# Shaping a minibinder's interface with an RCK N-terminal domain protein

The target is an RCK N-terminal domain-containing protein from the Terrabacteria group.

Target sequence: MRNLTIILGCGRLGSSIANYSSQMGENVVVVDPNKASFEKLNDAFSGITIASDTTDIDELRDAGLDSAKEAVITTGDDNVNLFLAYVCCKIFEILYIYVRFDDPDKGLLIQGLPIKAIYPFQLSLDRFSLLRAGVEK

Starting minibinder: SEEEKQLKKNQKQYAKLAKYAKKAADYGYKRKSKEARKEMEKEGKSEEEIKQTEKDLKKKMKEIYKNFLILMGPALGMPGAYDILMN

Predicted complex (target, then binder):
């Protein structure tokens, strides 16, 4: 499949990105060990869901990791996410890698690698600080 | 203590991720070496040149695996875990 986006972790952030990516016409595979997590995908979601351990490399290969152009790594565990980002980058050489870190200090561990980190709790704190200070409405 | 429980949990996670990282590195070697051999045979390279390239790729994948283990020790609050695992 051309331009495959594989999403590892189907929590609130992962499912939101999966729904968005599907709406944009991308070929999406979503992997999560908890089948109930796929209930967060909307009715229009057109991709593939796979109920598997996101650390199981054989399952990720079966999901298309070998041919994925883009990996979005959004499990709820920063250490699993660091592992997946490193494997996607160094072993599978995926072109576009996005990784969630809840602890922004984890971003220091991927400095210099072609990996883009998303810090959802730091982003929320930054926004709260701006709203509290009256800089934005 | 909660600190001892968290350390044991971190040790179990380190071992699990190390196992899967090894499996990923082994796969990376097999994939890259197979493609390199196919291309080098097409180019008319000698078996000696091909075997040297396969050896270099194996060394590269071992270094990637080693660097991951070194990275994950401090990340899980276990500095020196790589030295203990490998020695």
């Amino acid at each position: 499949m051309r331009n495959l986006t594989i999403i590892l972790g189907c929590g609130r952030l992962g499912s939101s990105i999966a729904n968005y990516s599907s709406q944009m016409g991308e070929n999406v595979v979503v992997v999560d060990p908890n089948k109930a997590s796929f209930e967060k995908l909307n009715d229009a979601f057109s991709g593939i869901t796979i109920a598997s351990d996101t650390t199981d490399i054989d399952e990720l290969r079966d999901a298309g990791l070998d041919s994925a152009k883009e990996a979005v790594i959004t499990t709820g565990d920063d250490n699993v996410n660091l592992f997946l980002a490193y494997v996607c980058c160094k072993i599978f050489e995926i072109l576009y890698i996005y990784v969630r870190f809840d602890d922004p200090d984890k971003g220091l561990l991927i400095q210099g690698l072609p990996i883009k980190a998303i810090y959802p709790f730091q982003l929320s704190l930054d926004r709260f600080s701006l709203l509290r200070a009256g800089v934005e409405k | 203590s909660e600190e001892e429980k968290q350390l044991k949990k971190n040790q179990k996670q380190y071992a699990k991720l190390a196992k899967y990282a090894k499996k990923a590195a082994d796969y990376g070697y097999k994939r890259k070496s197979k493609e390199a051999r196919k291309e080098m045979e097409k180019e008319g390279k000698s078996e000696e040149e091909i075997k040297q390239t396969e050896k270099d790729l194996k060394k590269k994948m071992k270094e990637i695996y080693k660097n991951f283990l070194i990275l994950m020790g401090p990340a899980l609050g276990m500095p020196g875990a790589y030295d203990i695992l490998m020695n």

Every structure and outcome here comes from computer prediction, not from measurement.

## The hydrophobic face around target F83 and Y86

The binder substitution L71Y ranks lower than the starting design, which remains the baseline. Leucine at this helix 2 position rests against target L82 and L109, whereas tyrosine leaves both and meets target Y86. The two target leucines probably accommodate an aliphatic chain more readily than a large, rigid ring.

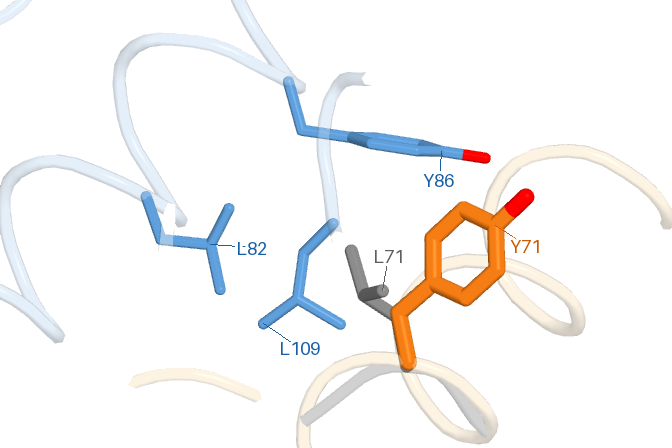
Binder L71Y, with the old side chain in gray, the new one in orange, and target L82, Y86 and L109 in blue. Here and below, any dashes link polar atoms that lie close in one sampled model; a bond that most other predictions lack is treated as absent in the text.

A21M, in binder helix 1, is computed to be favorable and enters the baseline. Alanine only grazes target F83, while methionine reaches target F83, Y86, V87 and I91. Its long, flexible side chain likely fills hydrophobic space that a methyl group leaves empty. Other contacts shift too, including the loss of the salt bridge from binder K16 to target D53.

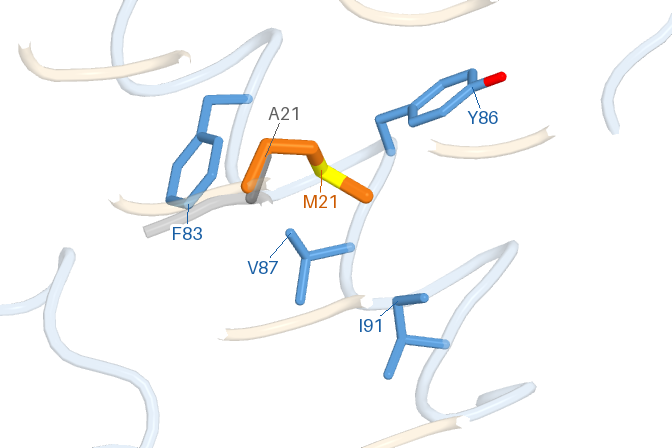
Binder A21M beside target F83, Y86, V87 and I91.

## Helix 1 near target D58 and D66, and the loop after helix 2

The mutant L17H+K23R+A24S+Y27H comes out behind in the prediction and is dropped. Binder H17 loses target F83, and R23 lacks the lysine's salt bridges to target D56 and D58. Binder S24 adds contact with target I57, but H27 makes neither of the tyrosine's hydrogen bonds to target R61 and D66. Binder Q13 and R31 also lose polar contacts. The thinner polar network is a plausible cause, although no single substitution can be blamed.

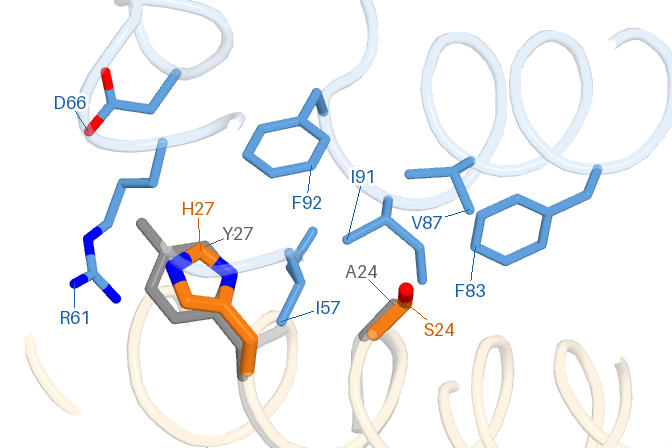
Binder Y27H and A24S among target I57, R61, D66, V87 and F92.

G77D leaves the ranking about where it was and is not kept. Neither glycine nor aspartate at this binder loop position holds a lasting contact with the target, so the added charge has no evident partner.

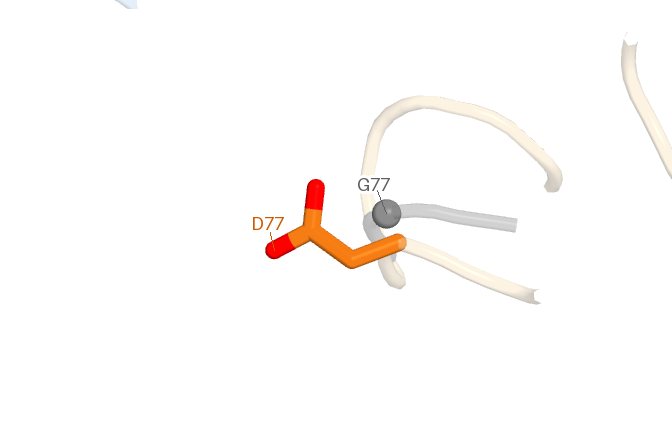
Binder G77D, with no target residue near enough to draw.

## Helix 2 along target L82, Y86 and K90

L71M is computed to be neutral, so the baseline keeps leucine. Both side chains lie against target L82, Y86 and L109. Unlike the earlier tyrosine, methionine preserves contact with the two target leucines, which supports the idea that this site suits an aliphatic chain of about this size.

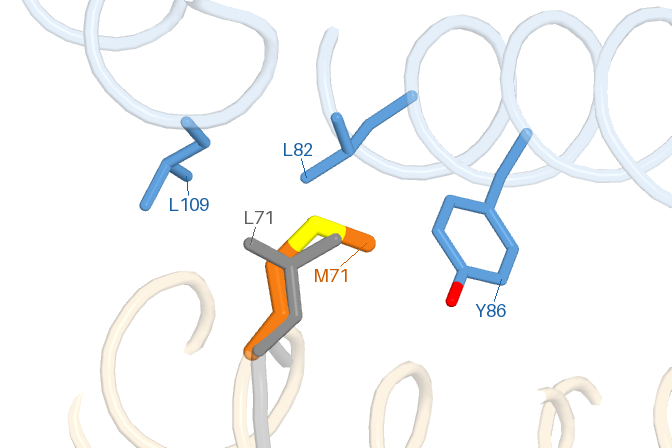
Binder L71M against target L82, Y86 and L109.

I64V ranks level with the baseline and is set aside. Valine keeps the contact with target K90 and adds target Y86, while binder M21 loses target I91 and binder A24 loses target V87. The shorter side chain appears to redistribute the packing without improving it.

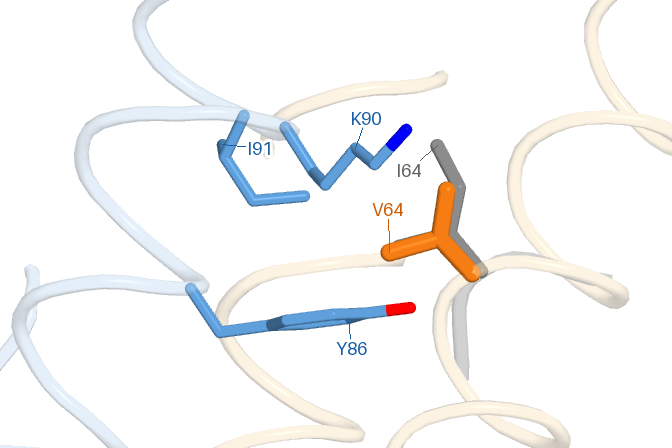
Binder I64V near target Y86, K90 and I91.

## The target's T55–I57 segment and the adjoining aromatic face

Y20Q+M61Y+I64V+L71M is a predicted gain, and all four substitutions join A21M in the baseline. Binder Q20 keeps the tyrosine's contacts with target T55 and F83, adds target D56 and I57, and forms a hydrogen bond to the I57 backbone. Binder Y61 settles against target I91, which methionine hardly reached. Binder V64 adds packing and a backbone hydrogen bond with target Y86, and M71 keeps the leucine's partners. The salt bridge from binder K16 to target D53 also returns.

Since I64V and L71M are each neutral alone, Y20Q, M61Y or a joint effect is the likelier source of the gain. A glutamine amide is well suited to pairing with exposed backbone, but its contribution is not isolated here.

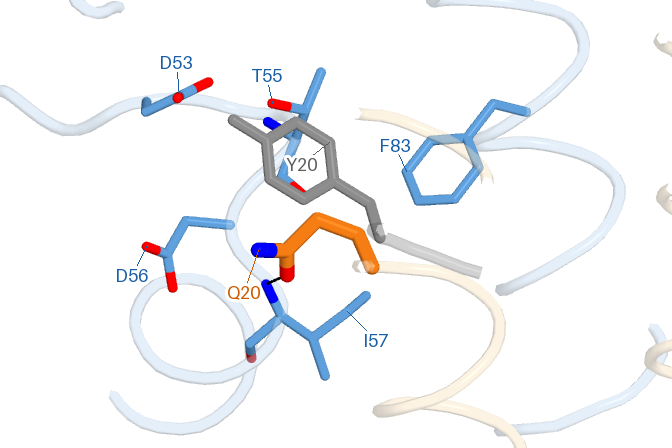
Binder Y20Q with target D53, T55, D56, I57 and F83.

V64L+N67D+F68K+M71L is disfavored by the calculation, and the baseline stands. Binder L64 retains target K90 but loses both packing and hydrogen bonding with target Y86, and D67 gives up a marginal contact with the same ring. Binder K68 still meets target Y86 but no longer F83, while L71 merely brushes target Y86.

Putting a charge in place of phenylalanine on this aromatic face is probably costly. Leucine packs well at binder position 71 in earlier designs, so its poor contact here suggests that the accompanying substitutions disturb how helix 2 sits.

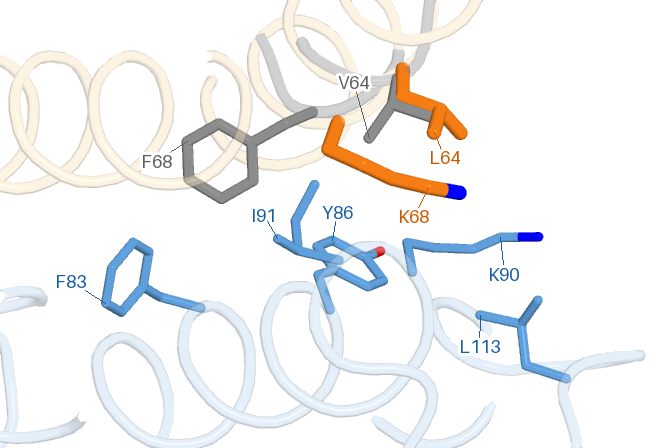
Binder V64L and F68K facing target F83, Y86, K90 and I91.

## The end of helix 2 and the binder's outer surface

A75S makes no appreciable difference to the ranking and is not adopted. Alanine lies at the fringe of target N79 and L109, whereas serine forms hydrogen bonds with target N79 and K106. Such bonds at an interface edge may do little more than replace bonds to water.

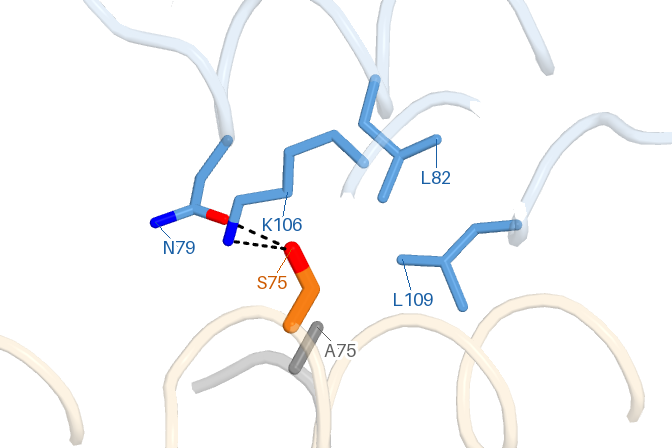
Binder A75S near target N79, L82, K106 and L109.

G77D, now made on the updated baseline, is again neutral and is left out. The binder loop position stays clear of the target with either residue. Binder R31 loses its hydrogen bond to the backbone of target D66, with no evident cost.

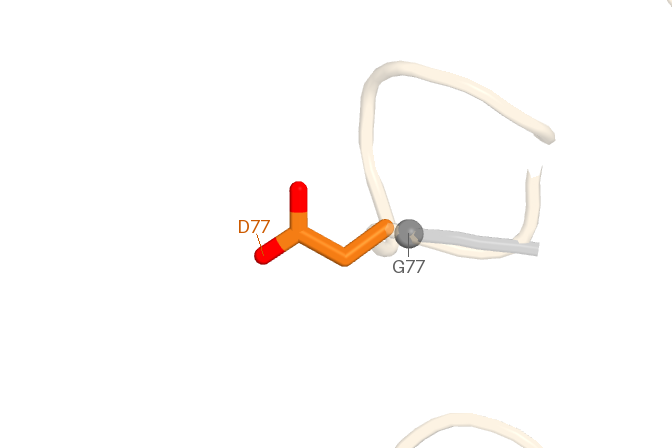
G77D in the binder loop, with no target residue in drawing range.

Q11I, in binder helix 1, ties with the baseline and is not retained. Neither side chain engages the target consistently, so isoleucine has no target surface to bury. Farther along the helix, binder R31 switches its hydrogen bond from the backbone of target D66 to that of target I91.

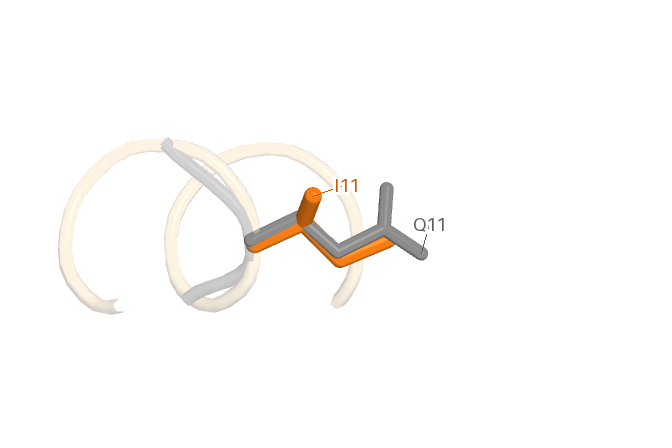
Binder Q11I, too far from the target for any of its residues to appear.

E63D+A75S+L76P+G80E brings neither a predicted gain nor a loss, and the baseline is unchanged. Binder positions 63 and 80 have no stable target partner before or after. S75 makes no hydrogen bonds to the target this time, and P76 loses the leucine's contact with target N79. Proline often disrupts helices, so its tolerance here suggests that the tip of binder helix 2 contributes little.

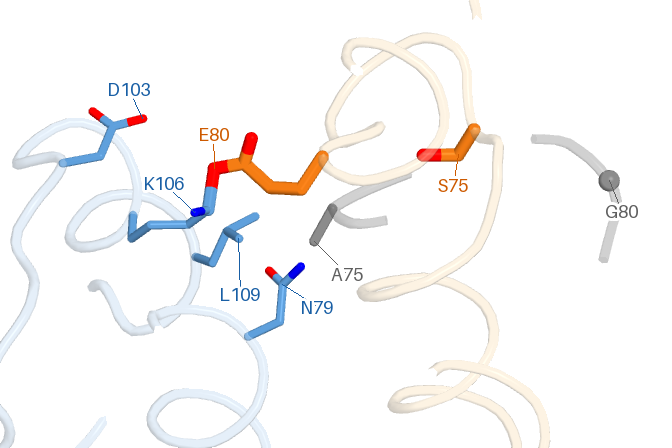
Binder A75S and G80E near target N79, D103, K106 and L109, with the old binder laid onto the new pose.

With D26A the ranking holds steady, and aspartate stays. Neither residue at this binder helix 1 position has a persistent target contact, so removing the charge breaks no pairing across the interface.

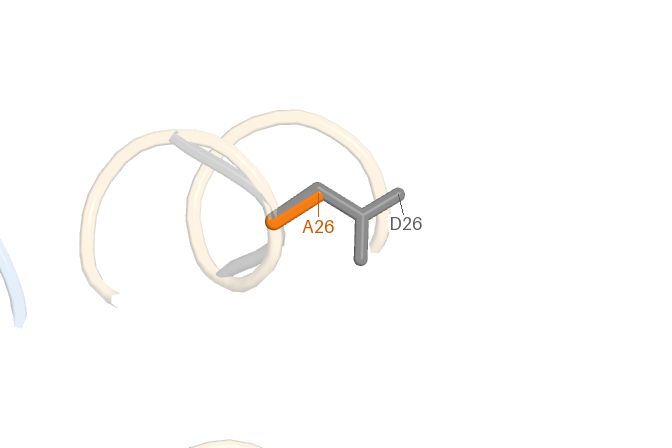
Binder D26A, with no target residue close enough to show.

## The hydrophobic center and its polar margins

A24L comes out even in the prediction and is not carried forward. Binder A24 already touches target I57, V87 and I91, and leucine extends to target F83 and F92. Meanwhile, binder K23 loses its salt bridge to target D58 and binder M71 loses target L109. The extra packing may be offset by these losses.

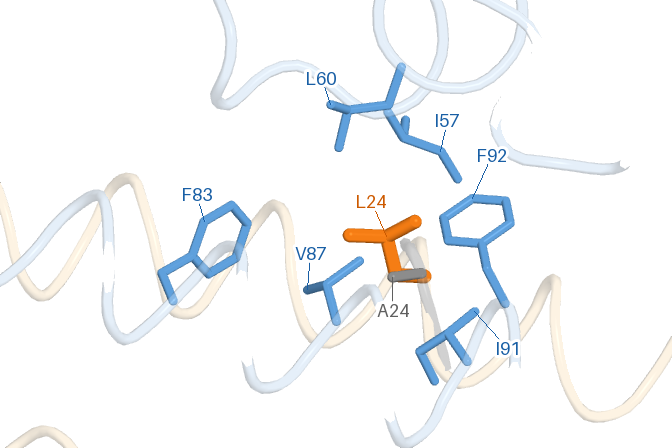
Binder A24L surrounded by target I57, L60, F83, V87, I91 and F92.

M21K+Y61F+F68Y+A75E produces a large predicted loss and is discarded. The mutant cannot be placed reliably on the target, so its contacts are unknown. In the baseline, binder M21 and F68 share target F83 and Y86, Y61 meets target I91, and A75 is peripheral. Burying a lysine in the hydrophobic site of binder M21 is the leading chemical suspect, but the other substitutions may contribute.

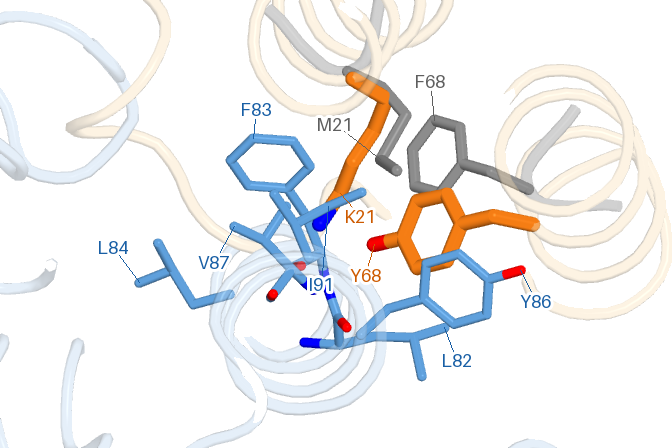
Binder M21K and F68Y laid onto the earlier design's pose, beside target L82, F83, Y86, V87 and I91.

K16M ranks about the same as the baseline, which keeps lysine. The binder exchanges a salt bridge with target D53 for packing against target T55. Either the two interactions are of similar value or neither matters much.

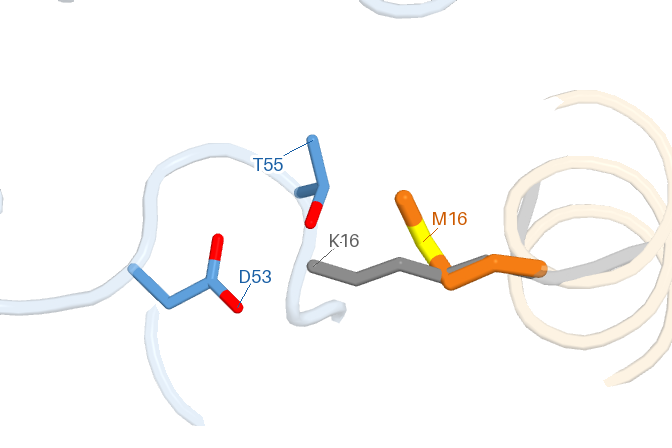
Binder K16M next to target D53 and T55.

The calculation is indifferent to Q11T+K34R+A75S+G80K, and none of these is kept. Binder positions 11, 34 and 80 remain without regular target partners. Binder S75 forms hydrogen bonds with target N79 and K106, just as in the single mutant, and again no benefit follows.

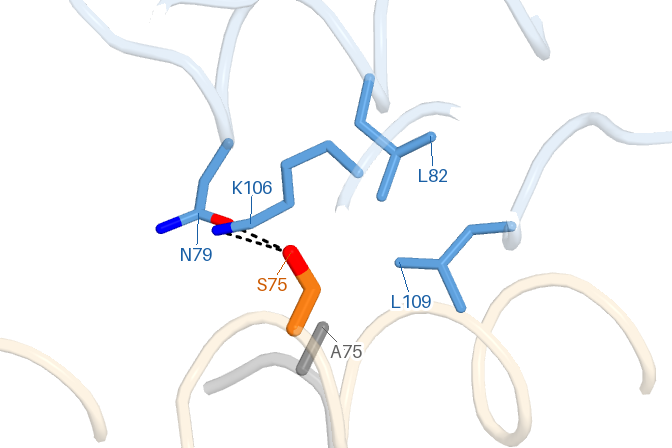
Binder A75S alongside target N79, L82, K106 and L109.

## Helix 1 opposite the target's I57–D66 stretch

A24T+Y27E+R31K+M71S is computed to be unfavorable and is rejected. The binder adopts a different pose. Its T24 leaves target I57, V87 and I91 for target Y86 and L109, and its S71 meets target N79 instead of L82, Y86 and L109. Binder E27 and K31 hold no stable target contacts, whereas Y27 and R31 both bond to target D66.

Glutamate could be repelled by that aspartate, and serine offers little hydrophobic surface. With the whole binder repositioned, however, the individual effects cannot be separated.

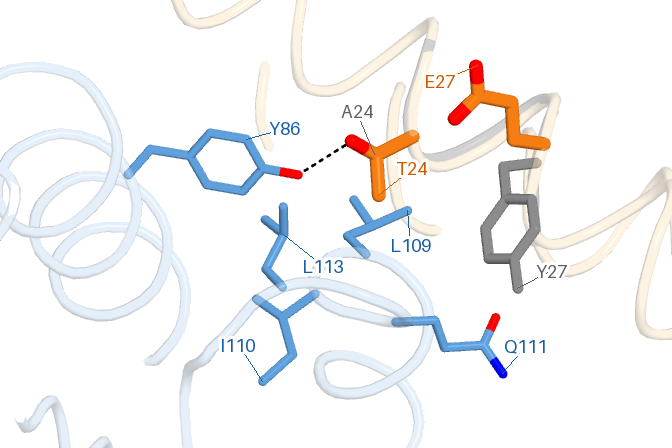
Binder A24T and Y27E near target Y86, L109, I110, Q111 and L113, with the old binder laid onto the new pose.

K23I is neutral in the prediction and does not enter the baseline. The binder loses its salt bridge to target D58 and instead leans on target I57. As at binder position 16, a nonpolar contact seems able to stand in for a charge pair.

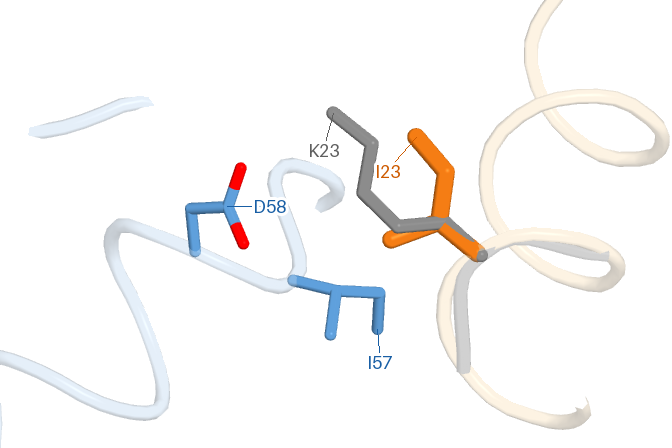
Binder K23I beside target I57 and D58.

## The interface as a whole

The best design overall is A21M+Y20Q+M61Y+I64V+L71M, which ranks higher than the start and has a confidently predicted interface.

Final sequence: SEEEKQLKKNQKQYAKLAKQMKKAADYGYKRKSKEARKEMEKEGKSEEEIKQTEKDLKKKYKEVYKNFLIMMGPALGMPGAYDILMN

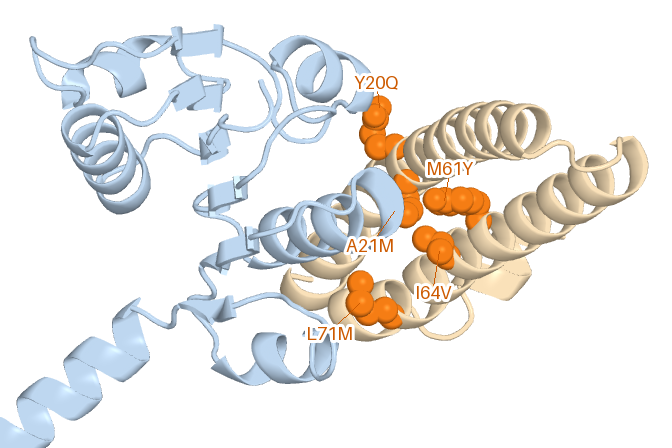
The final complex, with the target in pale blue, the binder in pale orange, and side chains that differ from the start as orange spheres.

The predictions favor a binder that covers target F83, Y86, V87 and I91 with nonpolar side chains. The clearest evidence is for methionine at binder position 21, the only substitution favorable on its own. Around it, binder L17, F68 and Y61 supply aliphatic and aromatic packing. Binder position 24 accepts alanine or leucine, position 64 isoleucine or valine, and position 71 leucine or methionine against target L82 and L109.

At the polar margin, the favored design has binder Q20 bonded to the backbone of target I57, and binder Y27 and R31 bonded to target D66, although these positions are only varied in groups. The salt bridges from binder K16 and K23 are individually replaceable. Substitutions at binder positions 11, 26, 34, 63, 75–77 and 80 offer no computed advantage, even when they add hydrogen bonds.

The calculation disfavors tyrosine at binder position 71. With less certainty, because the evidence comes from combined substitutions, it also argues against lysine at binder positions 21 or 68 and against stripping away the contacts with target D66.